Side-chain replacements in a nanobody directed at a Brevundimonas Rap1a domain protein

The surface covered by the binder was a largely helical patch on the Rap1a immunity protein domain-containing protein from Brevundimonas. It combined aliphatic and aromatic side chains with serines and acidic residues, and extended onto an adjoining loop. No binding was measured: all structures and outcomes described here were computed predictions.

Target sequence: MSSLISSLIMAASLSVSSPTIALQDPVSQADRNDLECIALFALMASDPAEQVSGSVGMVYYLGRLEGRNPGTDQVRRFYTWASTYTDAEIGAMIERAAPRCGREMQTLGNTMITVGREMSQGS

Starting nanobody (VHH) sequence: EVQLLESGGGEVQPGGSLRLSCAASGFTVSDATASWYRQAPGKQREWVSTISRDGTTRYAESVKGRFTISRDNAKNTLYLQMSSLRAEDTAVYYCAADLAKRYLEKLFFGPAGMYWGQGTLVTVKP

Folding the sequences together gives this model.
């Protein structure tokens, strides 16, 4: 009797760990870094002058999240995560992350150019 | 009720000038990020110019040096001064206002949160 009750309590505890509860767990540093860049580029994409660059960056970092967390709804995860912060916190987060996100995208672009030139100069 | 009403369109010769107006009601024009867009026949709507709440102006490369965006807060009106007009400037011009002030609104709503006017036609004769 008591072991069956204990098993039911354990099963109920496990059922509380639904997918929505996973969004309440601490986000890994790698995921947080990428979510912050998504916020930056989503804000850029809302600006007509930066829409293309913003969209490219947003999709790039969503892809990094998917690679690390396959099968998760990364768009819904991003909006849920962003909604846990105040407006002031989002603004500060974006300002802090922007230099890193920009350097990462610039480095990737420069690497594409450098490798492309090297490979086109084959013997 | 938020409304935008464009005026000032018409026919003009190449090299000519025209000033478009956009009368805003239901909000104060300086509380918005306000923009001009245009749509030529058979083409997608394209961004032309923006004035931010703090007065910073930005322009599409195709119109830099020829177009000037401005606003008159006393008249609650957005303007687009167009000069050195070319045949490729022929389009329906739309004003648009983004009233989103918070980052979360911008992240969630994006272009869907913008208010649009009905447009005014500018024709630059061949």
């Amino acid at each position: 009797m008591s072991s069956l009750i204990s098993s039911l309590i354990m099963a109920a505890s496990l059922s509380v760990s639904s997918p929505t509860i996973a969004l309440q767990d601490p986000v890994s540093q790698a995921d947080r870094n990428d979510l912050e860049c998504i916020a930056l580029f989503a804000l850029m994409a809302s600006d007509p002058a930066e829409q293309v660059s913003g969209s490219v960056g947003m999709v790039y970092y969503l892809g990094r999240l998917e690679g690390r967390n396959p099968g998760t709804d990364q768009v819904r995860r991003f909006y849920t995560w962003a909604s846990t912060y105040t407006d002031a916190e989002i603004g500060a987060m974006i300002e802090r992350a922007a230099p890193r996100c920009g350097r990462e995208m610039q480095t990737l672009g420069n690497t594409m150019i450098t490798v492309g030139r090297e490979m086109s100069q084959g013997s | 009720e938020v409304q935008l009403l464009e005026s000032g369109g018409g026919e003009v010769q190449p090299g000519g000038s025209l000033r478009l107006s956009c009368a805003a009601s239901g909000f104060t024009v300086s509380d918005a990020t306000a923009s001009w867009y245009r749509q030529a026949p058979g083409k997608q709507r394209e961004w032309v110019s923006t004035i931010s709440r703090d007065g910073t102006t930005r322009y599409a490369e195709s119109v830099k040096g020829r177009f000037t965006i401005s606003r008159d807060n006393a008249k609650n009106t957005l303007y687009l001064q167009m000069s050195s007009l070319r045949a490729e400037d022929t389009a329906v011009y739309y004003c648009a206002a983004d009233l989103a002030k918070r980052y979360l609104e911008k992240l969630f709503f994006g272009p869907a949160g913008m208010y649009w006017g009905q447009g005014t036609l500018v024709t630059v004769k061949p």

Residues were numbered sequentially along each chain, without an antibody numbering scheme. Each variant carried one replacement in a complementarity-determining region (CDR) of the binder and was compared with its parent, the best design at that point.

Variant 1. Tyrosine in place of Lys106, in CDR3: predicted binding deteriorated relative to the parent, here the starting design. Neither molecule could be placed reliably on the target, so no contacts were available to explain the difference. Lys106 was retained.

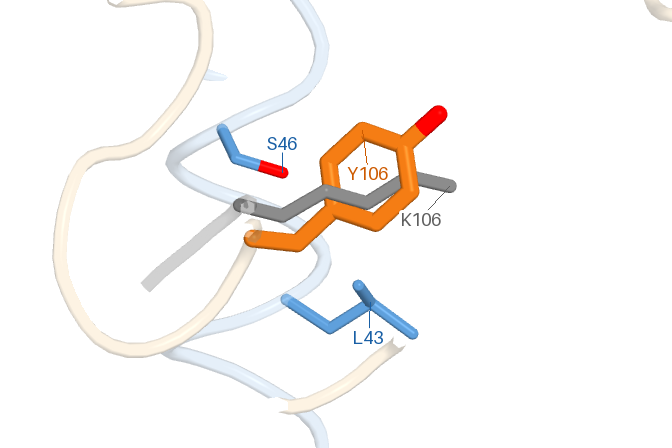
Tyrosine (orange) in place of Lys106 (gray), with target Leu43 and Ser46 (blue) and the parent superimposed on the variant's pose. Dashes in these pictures mark polar contacts in a single prediction; a bond that most other predictions lack is treated as absent in the text.

Variant 2. With lysine in place of Arg58, in CDR2, predicted affinity stood above that of the parent. Whereas the parent had no dependable binding mode, Lys58 formed a salt bridge with Asp47 and lay against Ala49 in the target's loop. Both side chains are positively charged, so lysine's smaller, more flexible end may have fitted this site better than a broad guanidinium group. This variant became the parent.

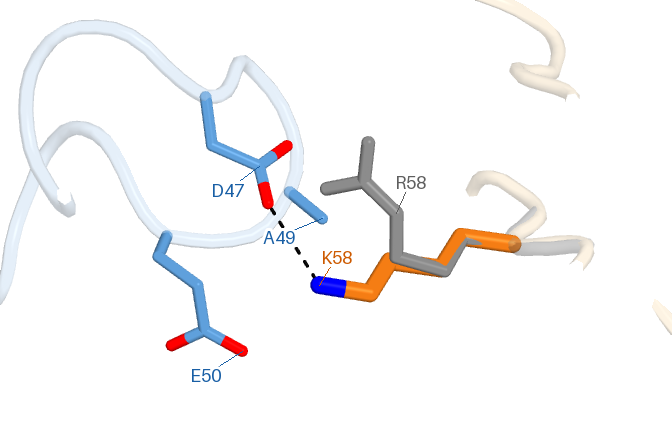
Lysine in place of Arg58, with target Asp47, Ala49 and Glu50 and the parent superimposed on the variant's pose.

Variant 3. The variant with methionine in place of Phe109, in CDR3, was expected to bind more strongly than the parent. Phe109 had rested on target Ser46, whereas methionine made no persistent contact with the target. Binder Arg102 also stopped packing against target Asp87, although a salt bridge linked them. These losses did not explain the gain, though a flexible side chain may have been easier for the loop to accommodate than a ring. Met109 was carried forward.

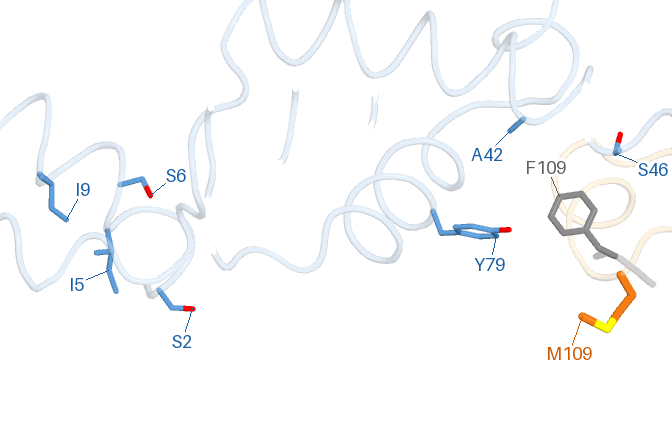
Methionine in place of Phe109, with target residues including Ala42, Ser46 and Tyr79.

Variant 4. Tyrosine in place of Lys58: modelled binding deteriorated sharply relative to the parent. In that parent, the lysine paired with target Asp47 and Glu50 and lay against Ala49; with tyrosine, the binder could no longer be positioned with confidence. A bulky, neutral ring was probably a poor match for this acidic loop, and Lys58 was kept.

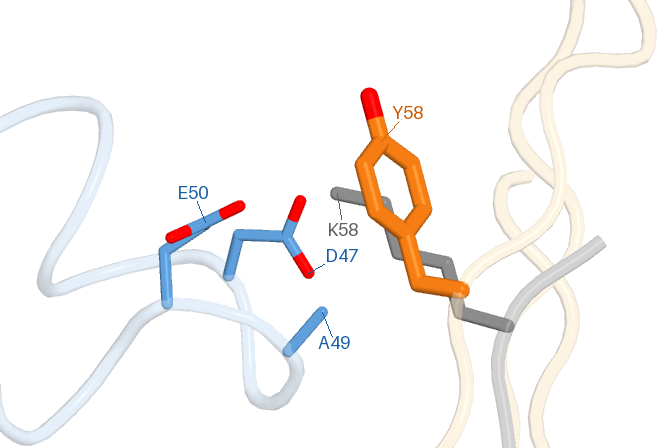
Tyrosine in place of Lys58, with target Asp47, Ala49 and Glu50.

Variant 5. With asparagine in place of Arg102, in CDR3, computed affinity fell below that of the parent. Asparagine still touched target Asp87 but, being uncharged, could not reproduce arginine's salt bridge to it. The binder shifted, and its Tyr103 left target Ala39 and Phe78 for Asp87, Gly91 and Ile94. The charge pair may therefore have helped to hold the neighbouring ring in position. Arg102 was retained.

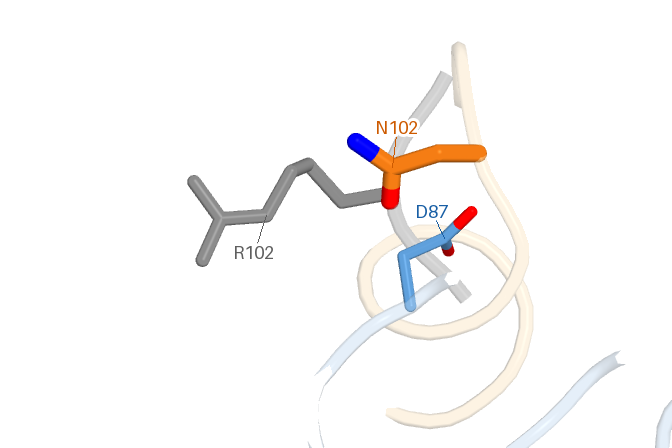
Asparagine in place of Arg102, with target Asp87.

Variant 6. The variant with phenylalanine in place of Tyr103, in CDR3, was predicted to bind more weakly than the parent. Both rings packed against target Ala39, Leu43, Phe78 and Ile90. Removing the hydroxyl eliminated the hydrogen bond to the Ala39 backbone, and the bond from the binder's own backbone to target Asp87 also disappeared. The decline plausibly arose from these polar losses, whose contributions this variant could not separate. Tyr103 was kept.

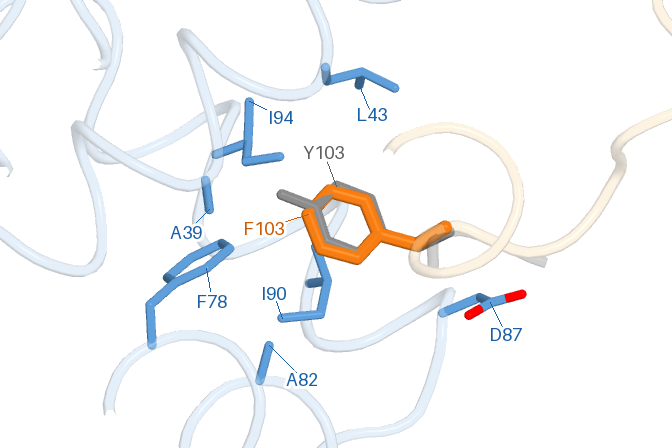
Phenylalanine in place of Tyr103, with target residues including Ala39, Leu43, Phe78, Asp87 and Ile90.

Variant 7. Histidine in place of Lys101, in CDR3: predicted binding declined relative to the parent. Either residue only grazed target Asp87, but the replacement cost neighbouring Arg102 its salt bridge to that aspartate. Lys101 may thus have acted indirectly, by supporting the loop's shape or supplying a positive charge that histidine largely lacks at neutral pH. The parent was unchanged.

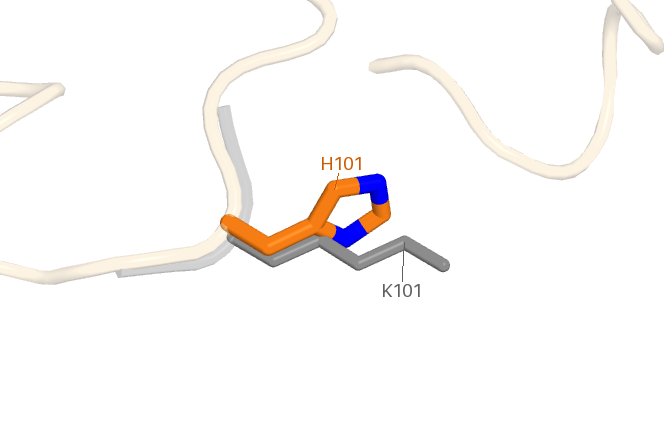
Histidine in place of Lys101, with no target residue near enough to be shown.

Variant 8. With tyrosine in place of Lys106, now alongside Lys58 and Met109, modelled affinity stood far below that of the parent. The lysine had only brushed target Leu43 and Ser46, yet the variant had no reliable placement. The direction agreed with variant 1, but such marginal contacts did not account for the size of the loss. Lys106 stayed.

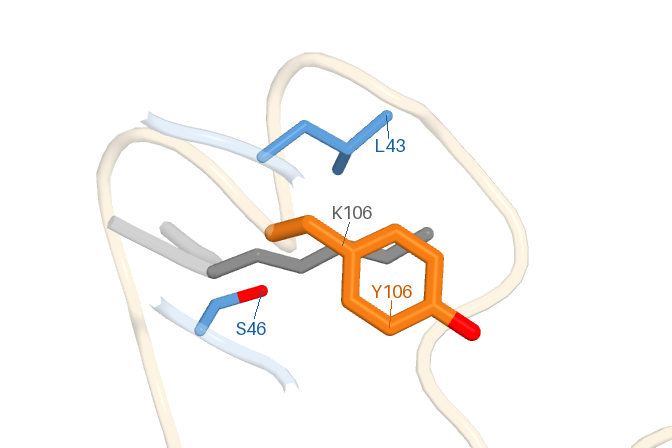
Tyrosine in place of Lys106, with target Leu43 and Ser46.

Variant 9. The variant with threonine in place of Tyr103 was expected to show weaker binding than the parent. Threonine kept the backbone hydrogen bond to target Asp87 and the packing against Leu43 and Ile90, but did not reach Ala39 or Phe78. Binder Leu104 moved from target Tyr79 and Ser83 to Asp87, while Arg102 exchanged its salt bridge for simple packing. The short, branched side chain apparently could not fill the ring's space or keep its neighbours aligned, and it was not adopted.

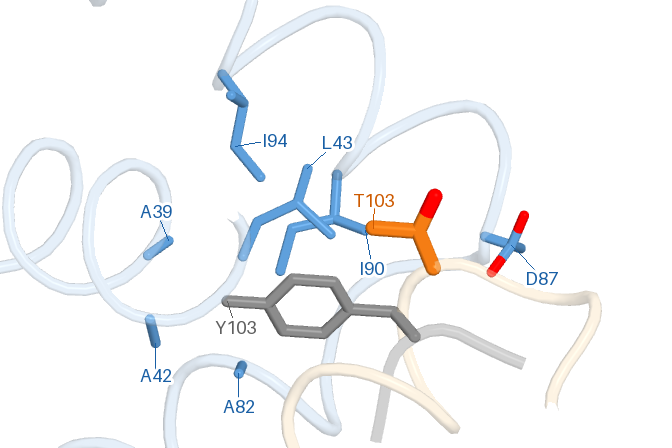
Threonine in place of Tyr103, with target residues including Ala39, Leu43, Asp87 and Ile90.

Variant 10. Glutamine in place of Lys106: computed binding deteriorated greatly relative to the parent. The lysine's glancing contacts with target Leu43 and Ser46 again gave way to an uncertain binding mode. Because glutamine is slender and flexible, aromatic bulk alone could not explain the losses at this position. Both glutamine and tyrosine removed a positive charge, which may have mattered, although no salt bridge was seen. Lys106 was retained.

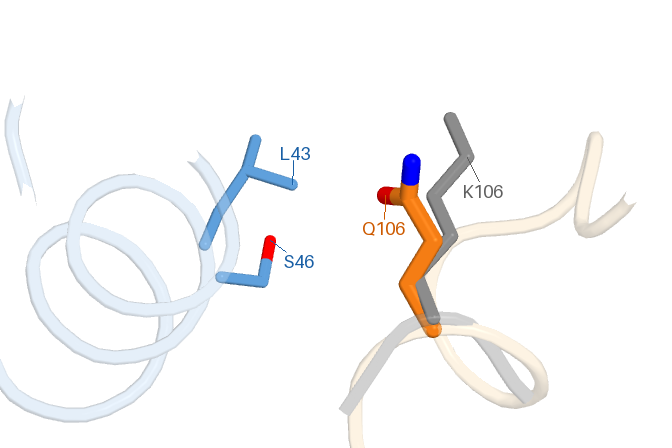
Glutamine in place of Lys106, with target Leu43 and Ser46.

Variant 11. With histidine in place of Tyr103, predicted affinity was lower than that of the parent. Histidine lay against target Leu43, Asp87 and Ile90 and kept its backbone bond to Asp87, but the contacts with Ala39 and Phe78 were gone. Binder Arg102 lost its salt bridge, and Leu104 traded target Tyr79 and Ser83 for Asp87 and Ile90. The resemblance to threonine suggested that a smaller, more polar ring was also inadequate for this hydrophobic site. Tyr103 remained.

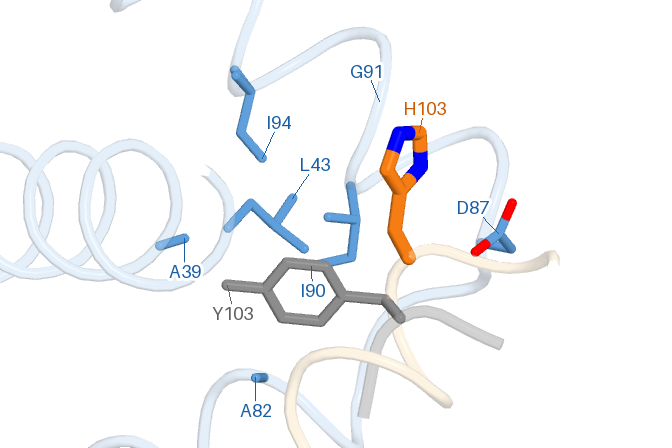
Histidine in place of Tyr103, with target residues including Ala39, Leu43, Asp87 and Ile90.

Variant 12. The variant with leucine in place of Phe108, in CDR3, was predicted to bind much more weakly than the parent. Phe108 had packed against target Tyr79, whereas the leucine variant gave no trustworthy arrangement of the complex. Leucine is also hydrophobic, so the reach or flat aromatic face of phenylalanine was probably what suited this surface. Phe108 was kept.

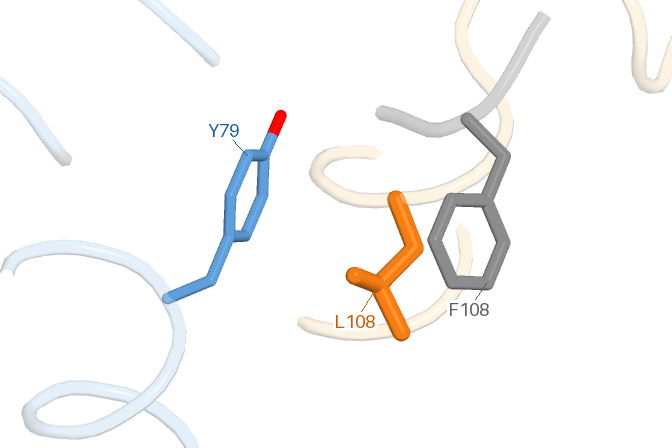
Leucine in place of Phe108, with target Tyr79.

Variant 13. Arginine in place of Tyr103: modelled binding worsened markedly relative to the parent. Arginine formed a salt bridge and hydrogen bonds with target Asp87 and touched Leu43, Ile90 and Gly91, but gave up Ala39 and Phe78. The binder shifted, bringing its Leu107 onto target Leu43, while Arg102 lost its own bridge to Asp87 and Leu104 left target Tyr79 and Ser83. The new charge seemingly competed for an aspartate that already had a partner, at the expense of hydrophobic packing. The parent was retained.

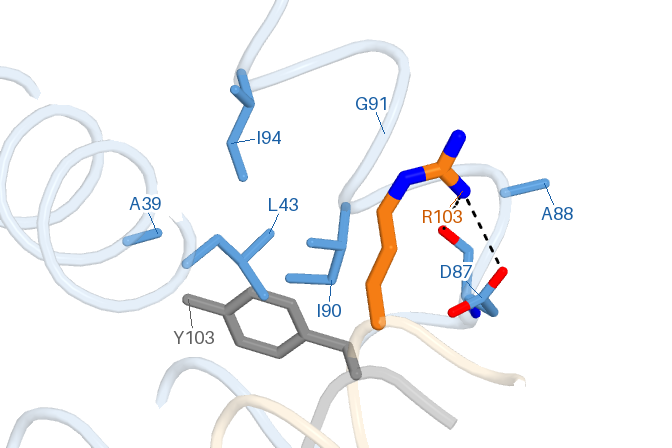
Arginine in place of Tyr103, with target residues including Ala39, Leu43, Asp87, Ile90 and Gly91.

Variant 14. With valine in place of Leu107, in CDR3, computed affinity stood far above that of the parent. Leucine had contacted target Ala42 and Phe78, and valine kept only Ala42. However, the adjacent binder residue, Phe108, gained packing against target Val75 and Phe78. The shorter side chain probably made room for that ring to settle more fully onto the hydrophobic helix face. This variant became the parent.

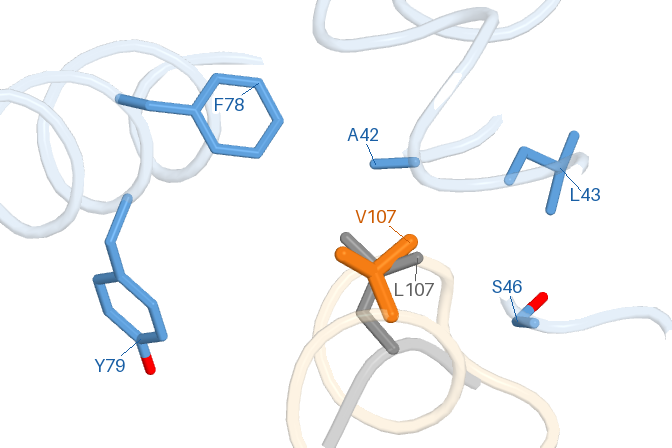
Valine in place of Leu107, with target Ala42, Leu43, Ser46, Phe78 and Tyr79.

Variant 15. The variant with glutamate in place of Leu104, in CDR3, was expected to bind far more weakly than the parent. Leucine had sat against target Tyr79, Ala82 and Ser83, and with glutamate the binder's position became uncertain. Burying a carboxylate on this uncharged patch, near acidic Asp87, would probably have been costly and sacrificed a close nonpolar fit. Leu104 was kept.

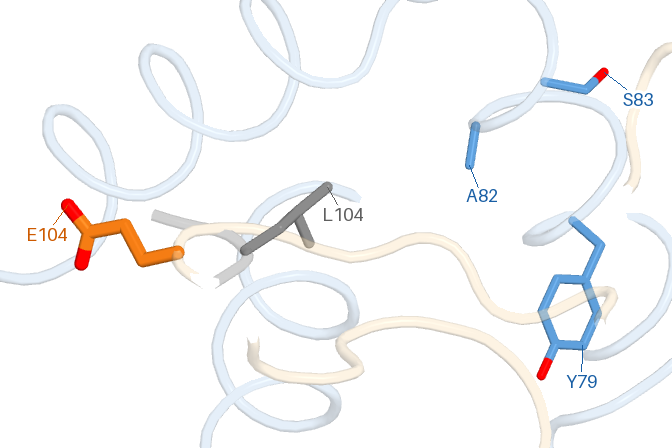
Glutamate in place of Leu104, with target Tyr79, Ala82 and Ser83.

Variant 16. Phenylalanine in place of Leu104: predicted binding fell steeply relative to the parent. The complex could not be modelled with confidence, leaving no dependable counterpart to leucine's contacts with target Tyr79, Ala82 and Ser83. Together with the glutamate result, this suggested that the site required leucine's size and shape as well as its hydrophobicity. The parent was unchanged.

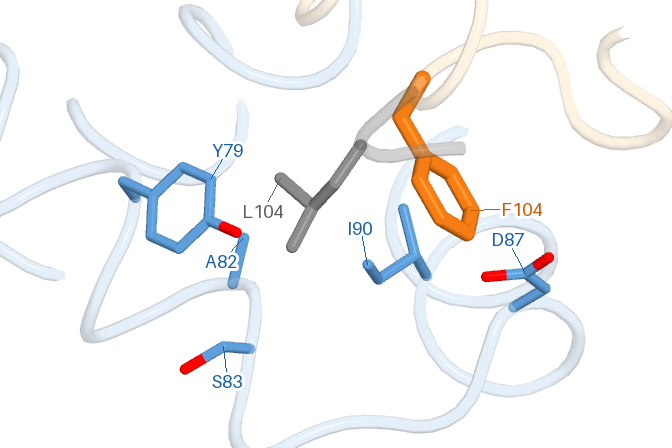
Phenylalanine in place of Leu104, with target residues including Tyr79, Ala82 and Ser83 and the variant superimposed on the parent's pose.

Variant 17. With phenylalanine in place of Tyr103, now alongside Val107, modelled affinity stood about level with that of the parent. Packing against target Ala39, Leu43, Phe78 and Ile90 was preserved, and the hydrogen bond to Ala39 was again lost. Unlike in variant 6, the backbone bond to target Asp87 survived. The hydroxyl thus appeared dispensable in this setting, perhaps because the repacked loop held the ring steadily without it. The replacement offered no clear gain and was not carried forward.

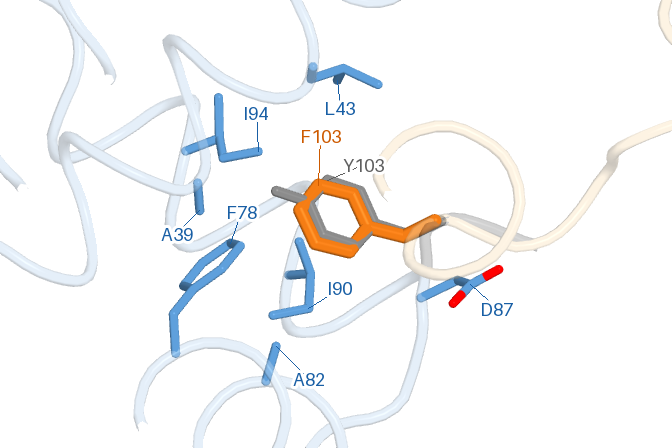
Phenylalanine in place of Tyr103, with target residues including Ala39, Leu43, Phe78, Asp87 and Ile90.

The best design overall was variant 14, which combined lysine in place of Arg58, valine in place of Leu107 and methionine in place of Phe109. It was predicted to bind far better than the starting design, and its interface was modelled with confidence.

Final nanobody sequence: EVQLLESGGGEVQPGGSLRLSCAASGFTVSDATASWYRQAPGKQREWVSTISRDGTTKYAESVKGRFTISRDNAKNTLYLQMSSLRAEDTAVYYCAADLAKRYLEKVFMGPAGMYWGQGTLVTVKP

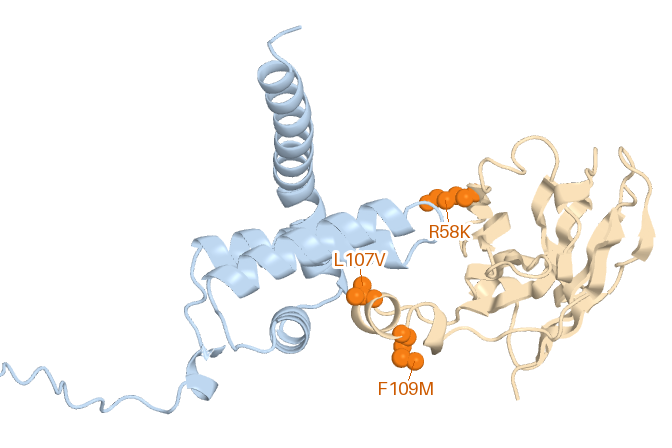
The whole final complex, with the target in pale blue, the binder in pale orange and the side chains that differ from the starting design as orange spheres.

Taken together, the predictions favored a binder that laid closely fitted hydrophobic CDR3 side chains on the target's helices. Position 103 called for a large aromatic ring spanning target Ala39, Leu43, Phe78 and Ile90. Tyrosine, which also hydrogen-bonded to the Ala39 backbone, was the most dependable choice, and phenylalanine matched it only in the Val107 parent. Leucine was preferred at 104, against target Tyr79, Ala82 and Ser83, and phenylalanine at 108, against Val75, Phe78 and Tyr79. A compact valine at 107 covered target Ala42 and apparently left room for that ring.

Around this core, the predictions favored positive charges facing the target's acidic residues: arginine at 102 for Asp87 and lysine at 58 for Asp47, with the binder's framework Trp47 resting on Pro48 and Ala49 of the target's loop. Lysines at 101 and 106 and methionine at 109 were also preferred to the alternatives tried, despite making little direct contact. The changes to avoid, by these predictions, were neutral replacements at 58, 101, 102 or 106, a small polar or positively charged residue at 103, an acidic or aromatic residue at 104, and loss of the ring at 108.